Nanobody substitutions against an anti-anti-sigma factor

The target is an anti-anti-sigma factor from the Bacteroidota/Chlorobiota group. The site is a mostly helical surface that mixes small polar residues with leucines, isoleucines and a few lysines.

Target sequence: MEFKTENIELNGQTFTSVILDDESPGLSKLSELKQIILEKLETGQKFIAIDLGSVSNMNSSGLGILISCLKSVKEFQGEFVLLNPCDKLRHIFQITKLDSVFNII

Starting nanobody: QVQLVESGGGLVQPGGSLRLSCAASGSIFSDNSMGWYRQAPGKQRELVAHIISEDITGYADSVKGRFTISRDNAKNTVYLQMNSLKPEDTAVYYCNELQLDALVDPNYRVDDYYSWGQGTQVTVSS

Nothing here is measured: every structure and every effect on binding comes from a structure prediction model. Numbering runs sequentially along each chain and follows no antibody scheme.

At the start, binder N32 in CDR1 hydrogen bonds to target S61. In CDR2, binder I52 and I56 cover hydrophobic residues around target I67. In CDR3, binder L100, L103 and V104 make further nonpolar contacts, and binder D101 forms a salt bridge with target K88. Each step modifies the working design, the best one so far.

Step 1 changes S to Y at position 33 and D to T at position 55. With these substitutions, predicted binding comes out weaker than for the starting design. Binder S33 ordinarily hydrogen bonds to the backbone of target S60, and binder D55 pairs with target K71. The variant cannot be placed reliably, so added bulk and lost charge both remain possible causes.

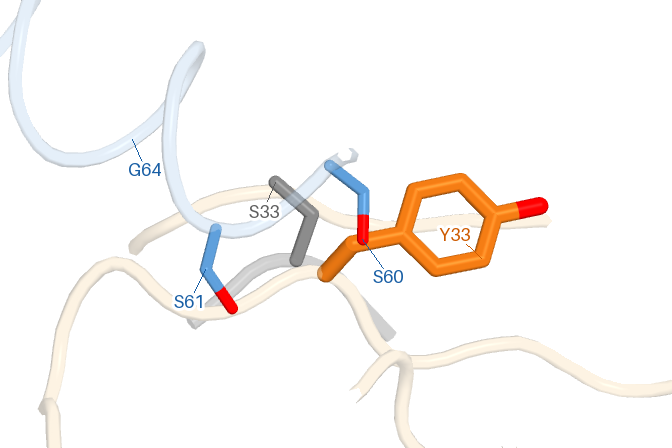
S to Y at position 33, overlaid on the earlier pose, with the old side chain gray, the new one orange and target S60, S61 and G64 blue. Here and below, any dashes link polar atoms that lie close in one sampled model; the description keeps to bonds found in a majority of the models.

In step 2, L to W at position 98 of the binder is expected to lower affinity sharply. The leucine rests against target S60 and hydrogen bonds to it through its backbone. No dependable pose emerges for tryptophan, whose large ring may disturb that arrangement. The starting design stays.

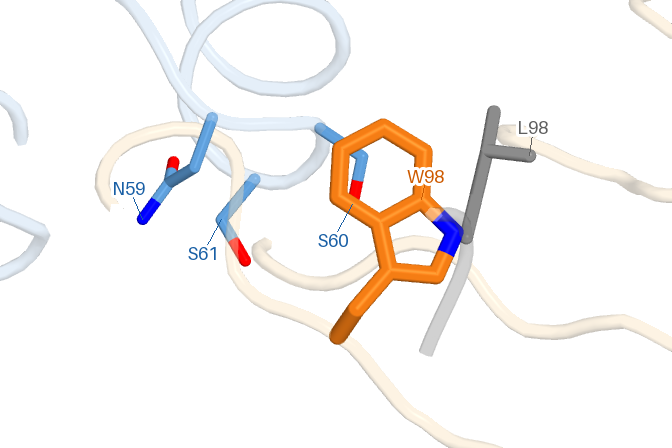
L to W at position 98, overlaid on the earlier pose beside target N59, S60 and S61.

Step 3 changes S to P at position 33 and D to E at position 112. The pair is predicted to help binding and is carried forward. Proline keeps contact with target S60 without serine's hydrogen bond, while position 112 has no lasting contact in either form. Binder F29 now reaches target I65, and binder D31 meets target I67 and K71. Losses include the bond from binder N32 to target S61. Proline may hold CDR1 in a useful shape, though neither substitution is tested alone.

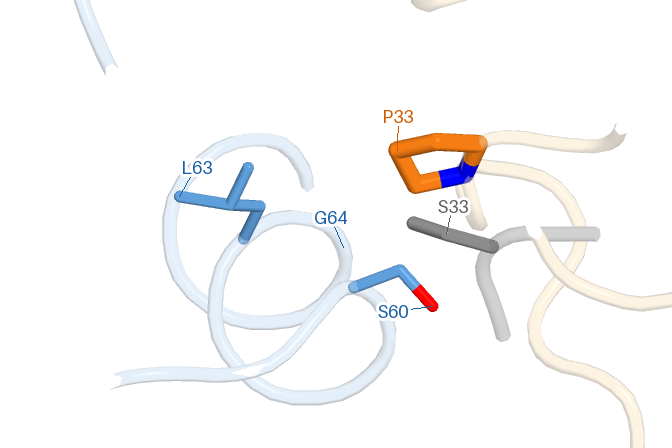
S to P at position 33, with target S60, L63 and G64.

Step 4 changes I to L at position 56 and L to T at position 98. Predicted binding places the variant below the working design. Binder I56 by now contacts only target K97, and leucine adds target L98 and V101. However, binder T98 only grazes target S60, without the backbone hydrogen bond, and binder F29 leaves target L27 and I65. These losses appear to outweigh the gains.

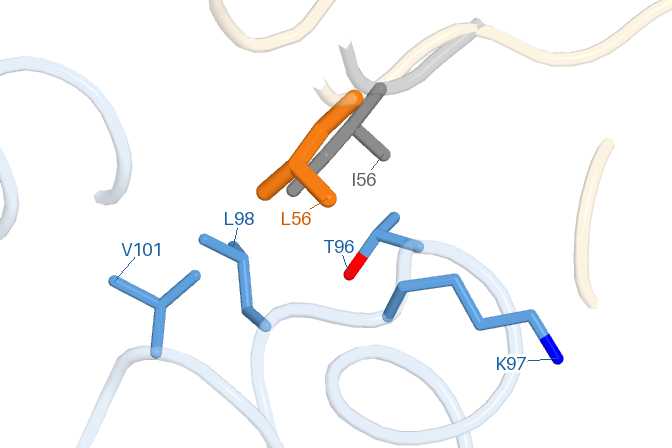
I to L at position 56, with target T96, K97, L98 and V101.

Step 5 changes L to Q at position 103. For this variant, modelled binding deteriorates severely. The leucine only brushes target I95 and T96, and the glutamine variant has no trustworthy pose. A polar amide may suit that spot poorly, but such light contact does not explain so large a drop.

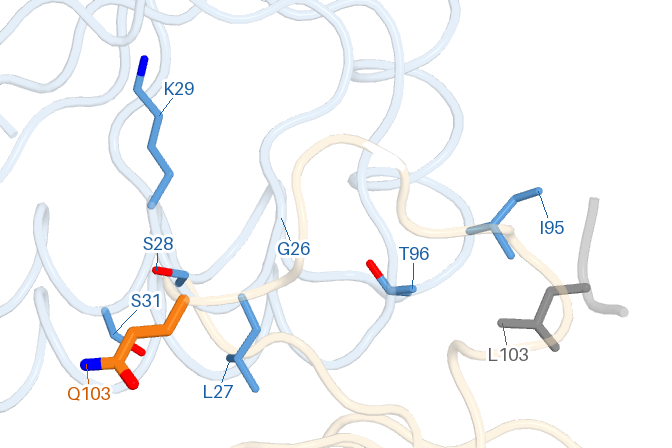
L to Q at position 103, overlaid on the earlier pose, with target residues including L27, I95 and T96.

Step 6 changes F to Y at position 29 and I to G at position 56. With both, computed binding comes out far weaker than for the working design. Binder F29 lies against target L27 and I65, and binder I56 against target K97. The new contacts are uncertain. A hydroxyl on a nonpolar patch could be costly, as could a glycine that removes packing and loosens CDR2.

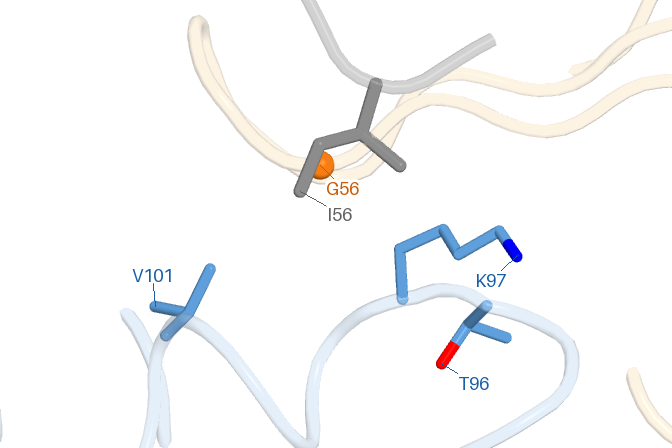
I to G at position 56, with target T96, K97 and V101.

In step 7, L to R at position 98 of the binder is expected to reduce affinity greatly. The model cannot settle on a complex, so the fate of the backbone hydrogen bond to target S60 is unknown. Arginine and tryptophan have the same backbone groups as leucine, which suggests that the leucine side chain matters for positioning them.

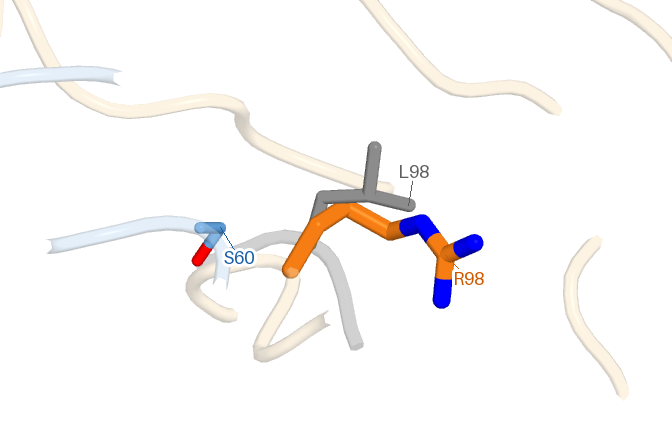
L to R at position 98, overlaid on the earlier pose beside target S60.

In step 8, the L to Y change at position 103 is predicted to hurt binding badly. Leucine's faint contact with target I95 and T96 gives way to an unresolved pose. Both tyrosine and glutamine fare poorly here, so the position may need a compact, nonpolar side chain.

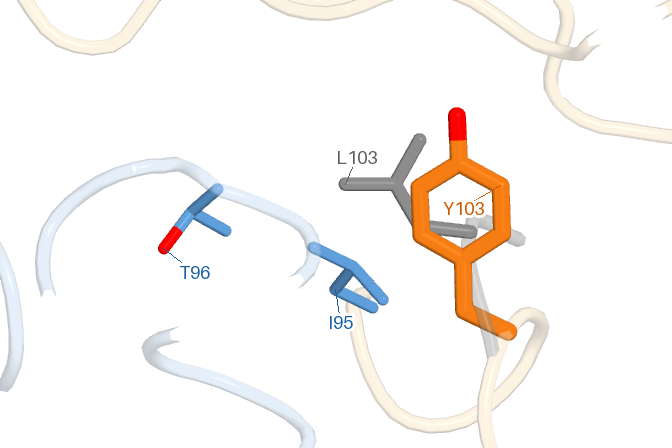
L to Y at position 103, with target I95 and T96.

Step 9 changes P to S at position 33 and L to D at position 98. The prediction puts the pair far below the working design. Both outgoing residues meet target S60, and their replacements cannot be located with confidence. Serine may make CDR1 more flexible again, while aspartate puts a charge where a hydrophobic group was. Their effects cannot be separated.

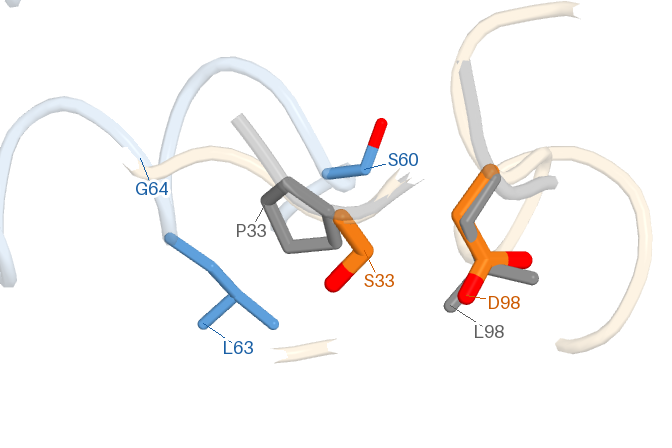
P to S at position 33 and L to D at position 98, overlaid on the earlier pose near target S60, L63 and G64.

Step 10 changes L to Y at position 98 and L to F at position 103. For this variant, predicted binding falls steeply. The two leucines supply the backbone bond to target S60 and a light touch on target I95 and T96. The aromatic version yields no reliable pose, in keeping with the earlier rings at each position.

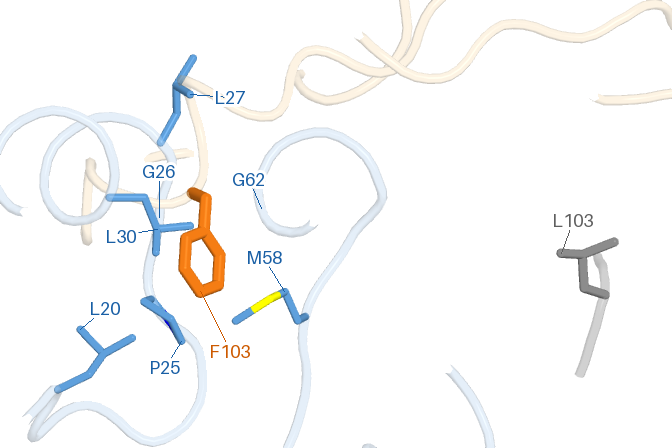
L to F at position 103, overlaid on the earlier pose, with target residues including P25, L27, L30 and M58.

Step 11 changes I to D at position 56 and L to F at position 100. With these, modelled binding comes out much weaker, and the complex is poorly defined. Binder I56 sits against target K97, and binder L100 against target N59, S60 and L63. Aspartate could in principle pair with the lysine, but it gives up nonpolar surface, and phenylalanine may not fit leucine's space.

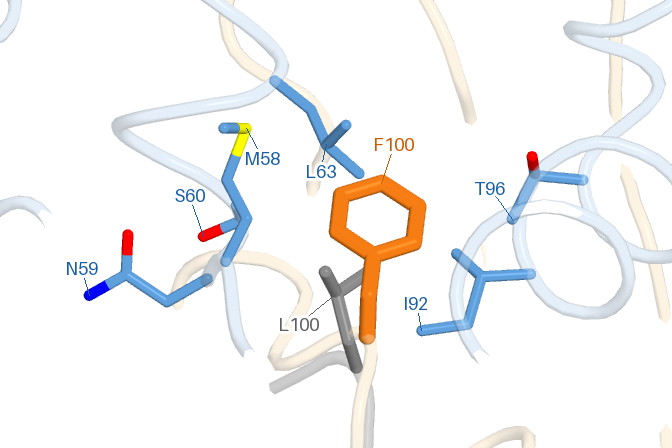
L to F at position 100, with target residues including N59, S60, L63 and I92.

In step 12, L to I at position 103 of the binder is expected to lower affinity. Isoleucine sits more firmly on target I95, and binder I56 gains target V101. Yet binder F29 loses target I65, and binder D31 loses target I67 and K71. A closer fit in CDR3 seems to come at the expense of CDR1. The working design is still that of step 3.

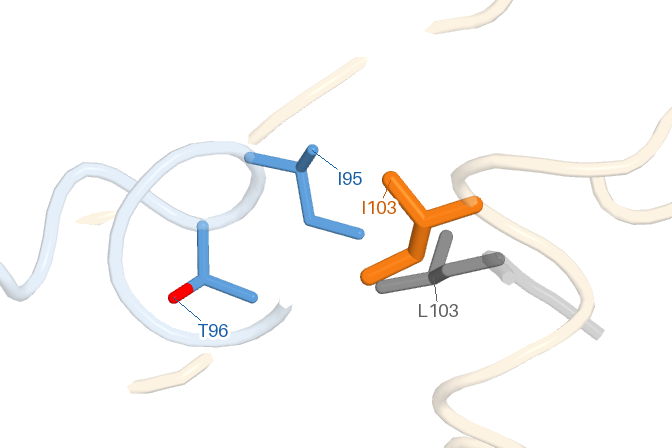
L to I at position 103, with target I95 and T96.

Step 13 changes I to V at position 52 and Q to E at position 99. The change is predicted to help binding, and both substitutions are kept. Valine retains the contacts with target T96 and L98, and neither residue at position 99 touches the target consistently. Binder P33 gains target L63, and binder L100 gains target I92. The smaller valine may let neighboring loops settle closer, but an indirect effect of the glutamate is also possible.

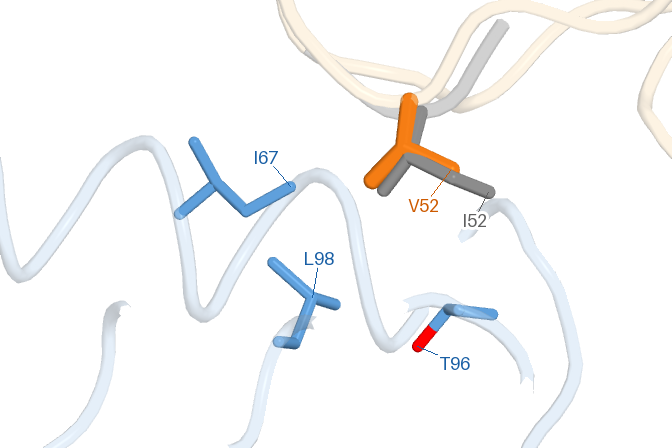
I to V at position 52, with target I67, T96 and L98.

Step 14 changes F to L at position 29 and I to M at position 56. Computed binding ranks the variant below the working design. Methionine extends from target K97 to target L98 and V101, but binder L29 loses phenylalanine's hold on target L27 and I65. Binder D31 also leaves target S68, and binder P33 leaves target L63. As in step 4, broader contact at position 56 accompanies thinner contact in CDR1.

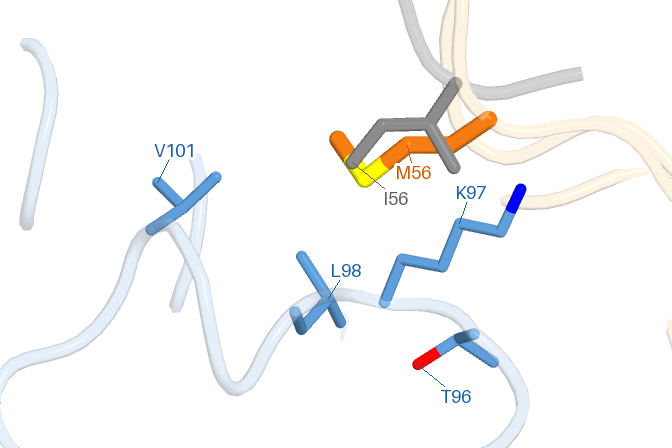
I to M at position 56, with target T96, K97, L98 and V101.

Step 15 changes N to T at position 32. For this variant, predicted binding improves, and it becomes the working design. Asparagine only skims target S60, S61 and G64, whereas threonine settles against S60. Binder P33 adds target I67, although binder F29 loses target L27. The short, branched side chain probably fits better against this stretch of small target residues.

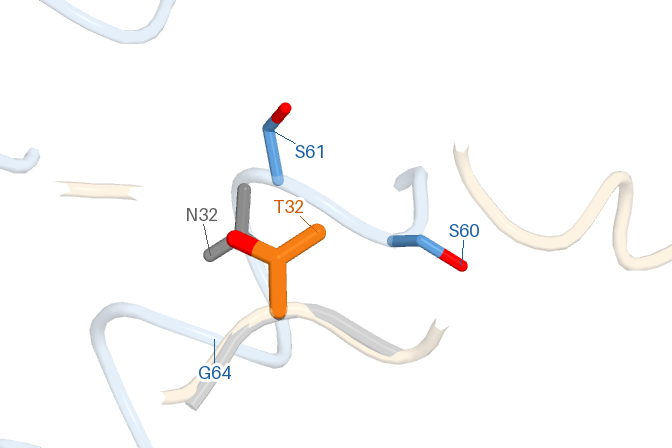
N to T at position 32, with target S60, S61 and G64.

Step 16 changes D to L at position 31 and T to M at position 32. With the pair, predicted binding comes out far weaker. In the working design, binder D31 lies along target G64, I67 and S68 and forms a salt bridge with target K71. Leucine cannot pair with the lysine and only grazes G64. Methionine merely brushes target S60 and S61, and binder P33 loses target L63 and I67. CDR1 appears to come loose.

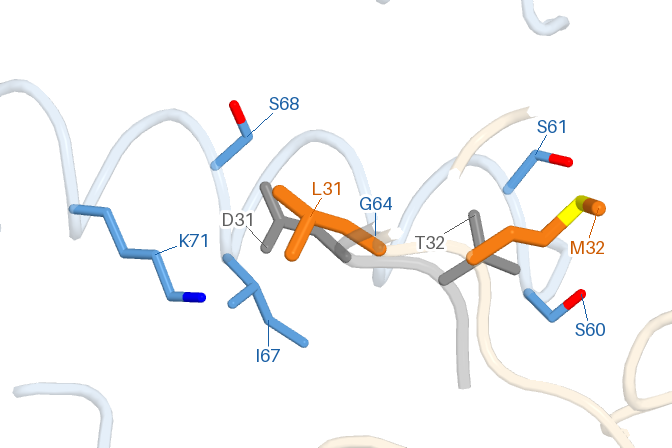
D to L at position 31 and T to M at position 32, with target S60, S61, G64, I67, S68 and K71.

In step 17, I to K at position 28 and L to Y at position 98 are together expected to lower affinity markedly. Binder I28 contacts target L27, an unpromising partner for a charged group, and binder L98 makes the backbone bond to target S60. The variant's pose is uncertain. Position 98 could account for the loss by itself, so little can be concluded about position 28.

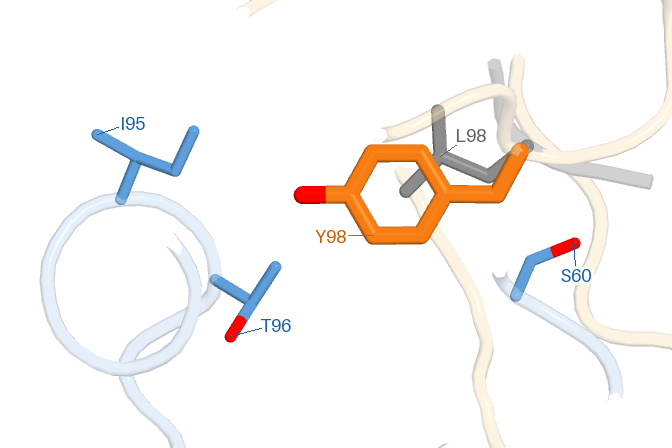
L to Y at position 98, with target S60, I95 and T96.

Step 18 changes I to L at position 28 and P to I at position 33. The change hurts modelled binding substantially. Binder L28 fails to hold target L27, and binder I33 keeps target S60 and L63 but not I67. Binder D31 loses target I67 and S68, and binder T32 loses target S60. Both substitutions are nonpolar, so side-chain shape or proline's backbone restraint likely matters.

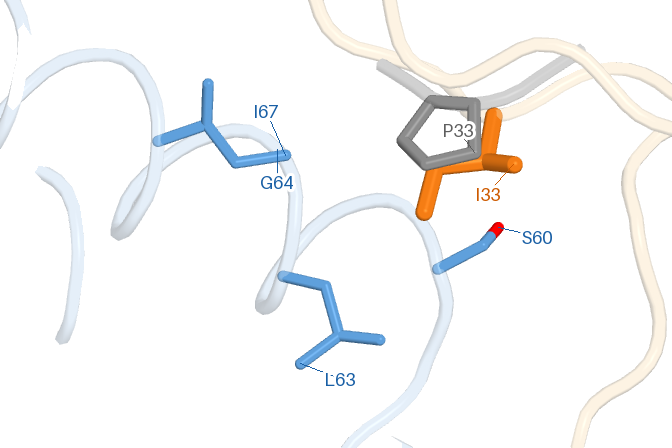
P to I at position 33, with target S60, L63, G64 and I67.

Step 19 changes T to P at position 32. The prediction places it far below the working design. Threonine's contact with target S60 fades to a slight touch on S60 and S61, and binder D31 loses target G64, I67 and S68. Proline restricts the backbone and lacks an amide hydrogen, so a second one beside binder P33 may bend the loop away from the helix.

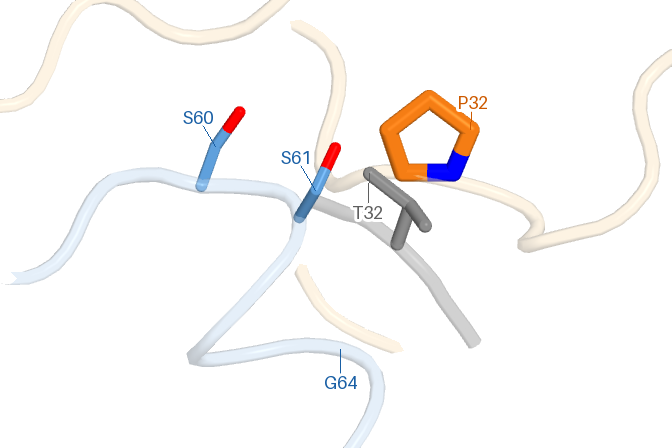
T to P at position 32, with target S60, S61 and G64.

The best design overall is that of step 15, predicted to bind far better than the start and with a confidently modelled interface. It carries N to T at position 32, S to P at position 33, I to V at position 52, Q to E at position 99 and D to E at position 112.

Final nanobody: QVQLVESGGGLVQPGGSLRLSCAASGSIFSDTPMGWYRQAPGKQRELVAHIVSEDITGYADSVKGRFTISRDNAKNTVYLQMNSLKPEDTAVYYCNELELDALVDPNYRVDEYYSWGQGTQVTVSS

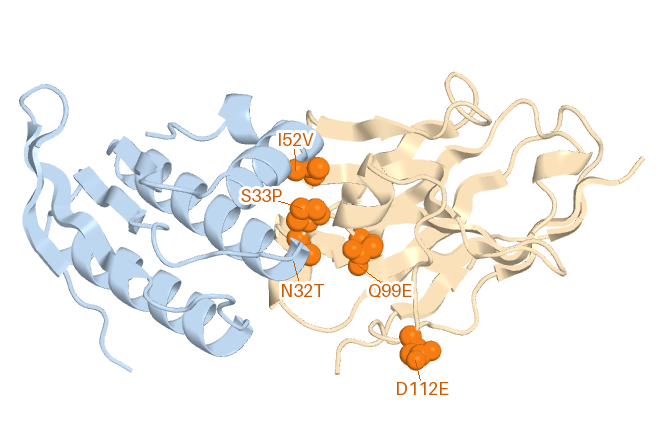
The whole final complex, with the target pale blue, the binder pale orange and the side chains that differ from the start as orange spheres.

The predictions favor a CDR1 seated closely along the target helix from S60 to K71. In the binder, that means aspartate at position 31 to pair with target K71, a small threonine at 32 against target S60, and proline at 33 across target S60, L63 and I67, with isoleucine at 28 on target L27. Of the retained substitutions, only the threonine is shown to help on its own. Binder E99 and E112 make no steady contact.

Elsewhere, the predictions favor aliphatic side chains of modest size. Binder V52 meets target T96 and L98, binder I56 meets target K97, binder L100 meets target N59, L63 and I92, and binder L103 and V104 cover target I95. Polar anchoring comes from binder E97, which hydrogen bonds to target S61, and from the backbone of binder L98, which bonds to target S60.

The predictions argue against replacing the binder's leucines at 98 and 103, especially with aromatic or strongly polar residues, and against proline at 32. They also discourage trading CDR1 contact for contact elsewhere: wider packing at position 56 and the return of the salt bridge from binder D101 to target K88 both recur in variants that lose part of the CDR1 interface and are predicted to bind less well.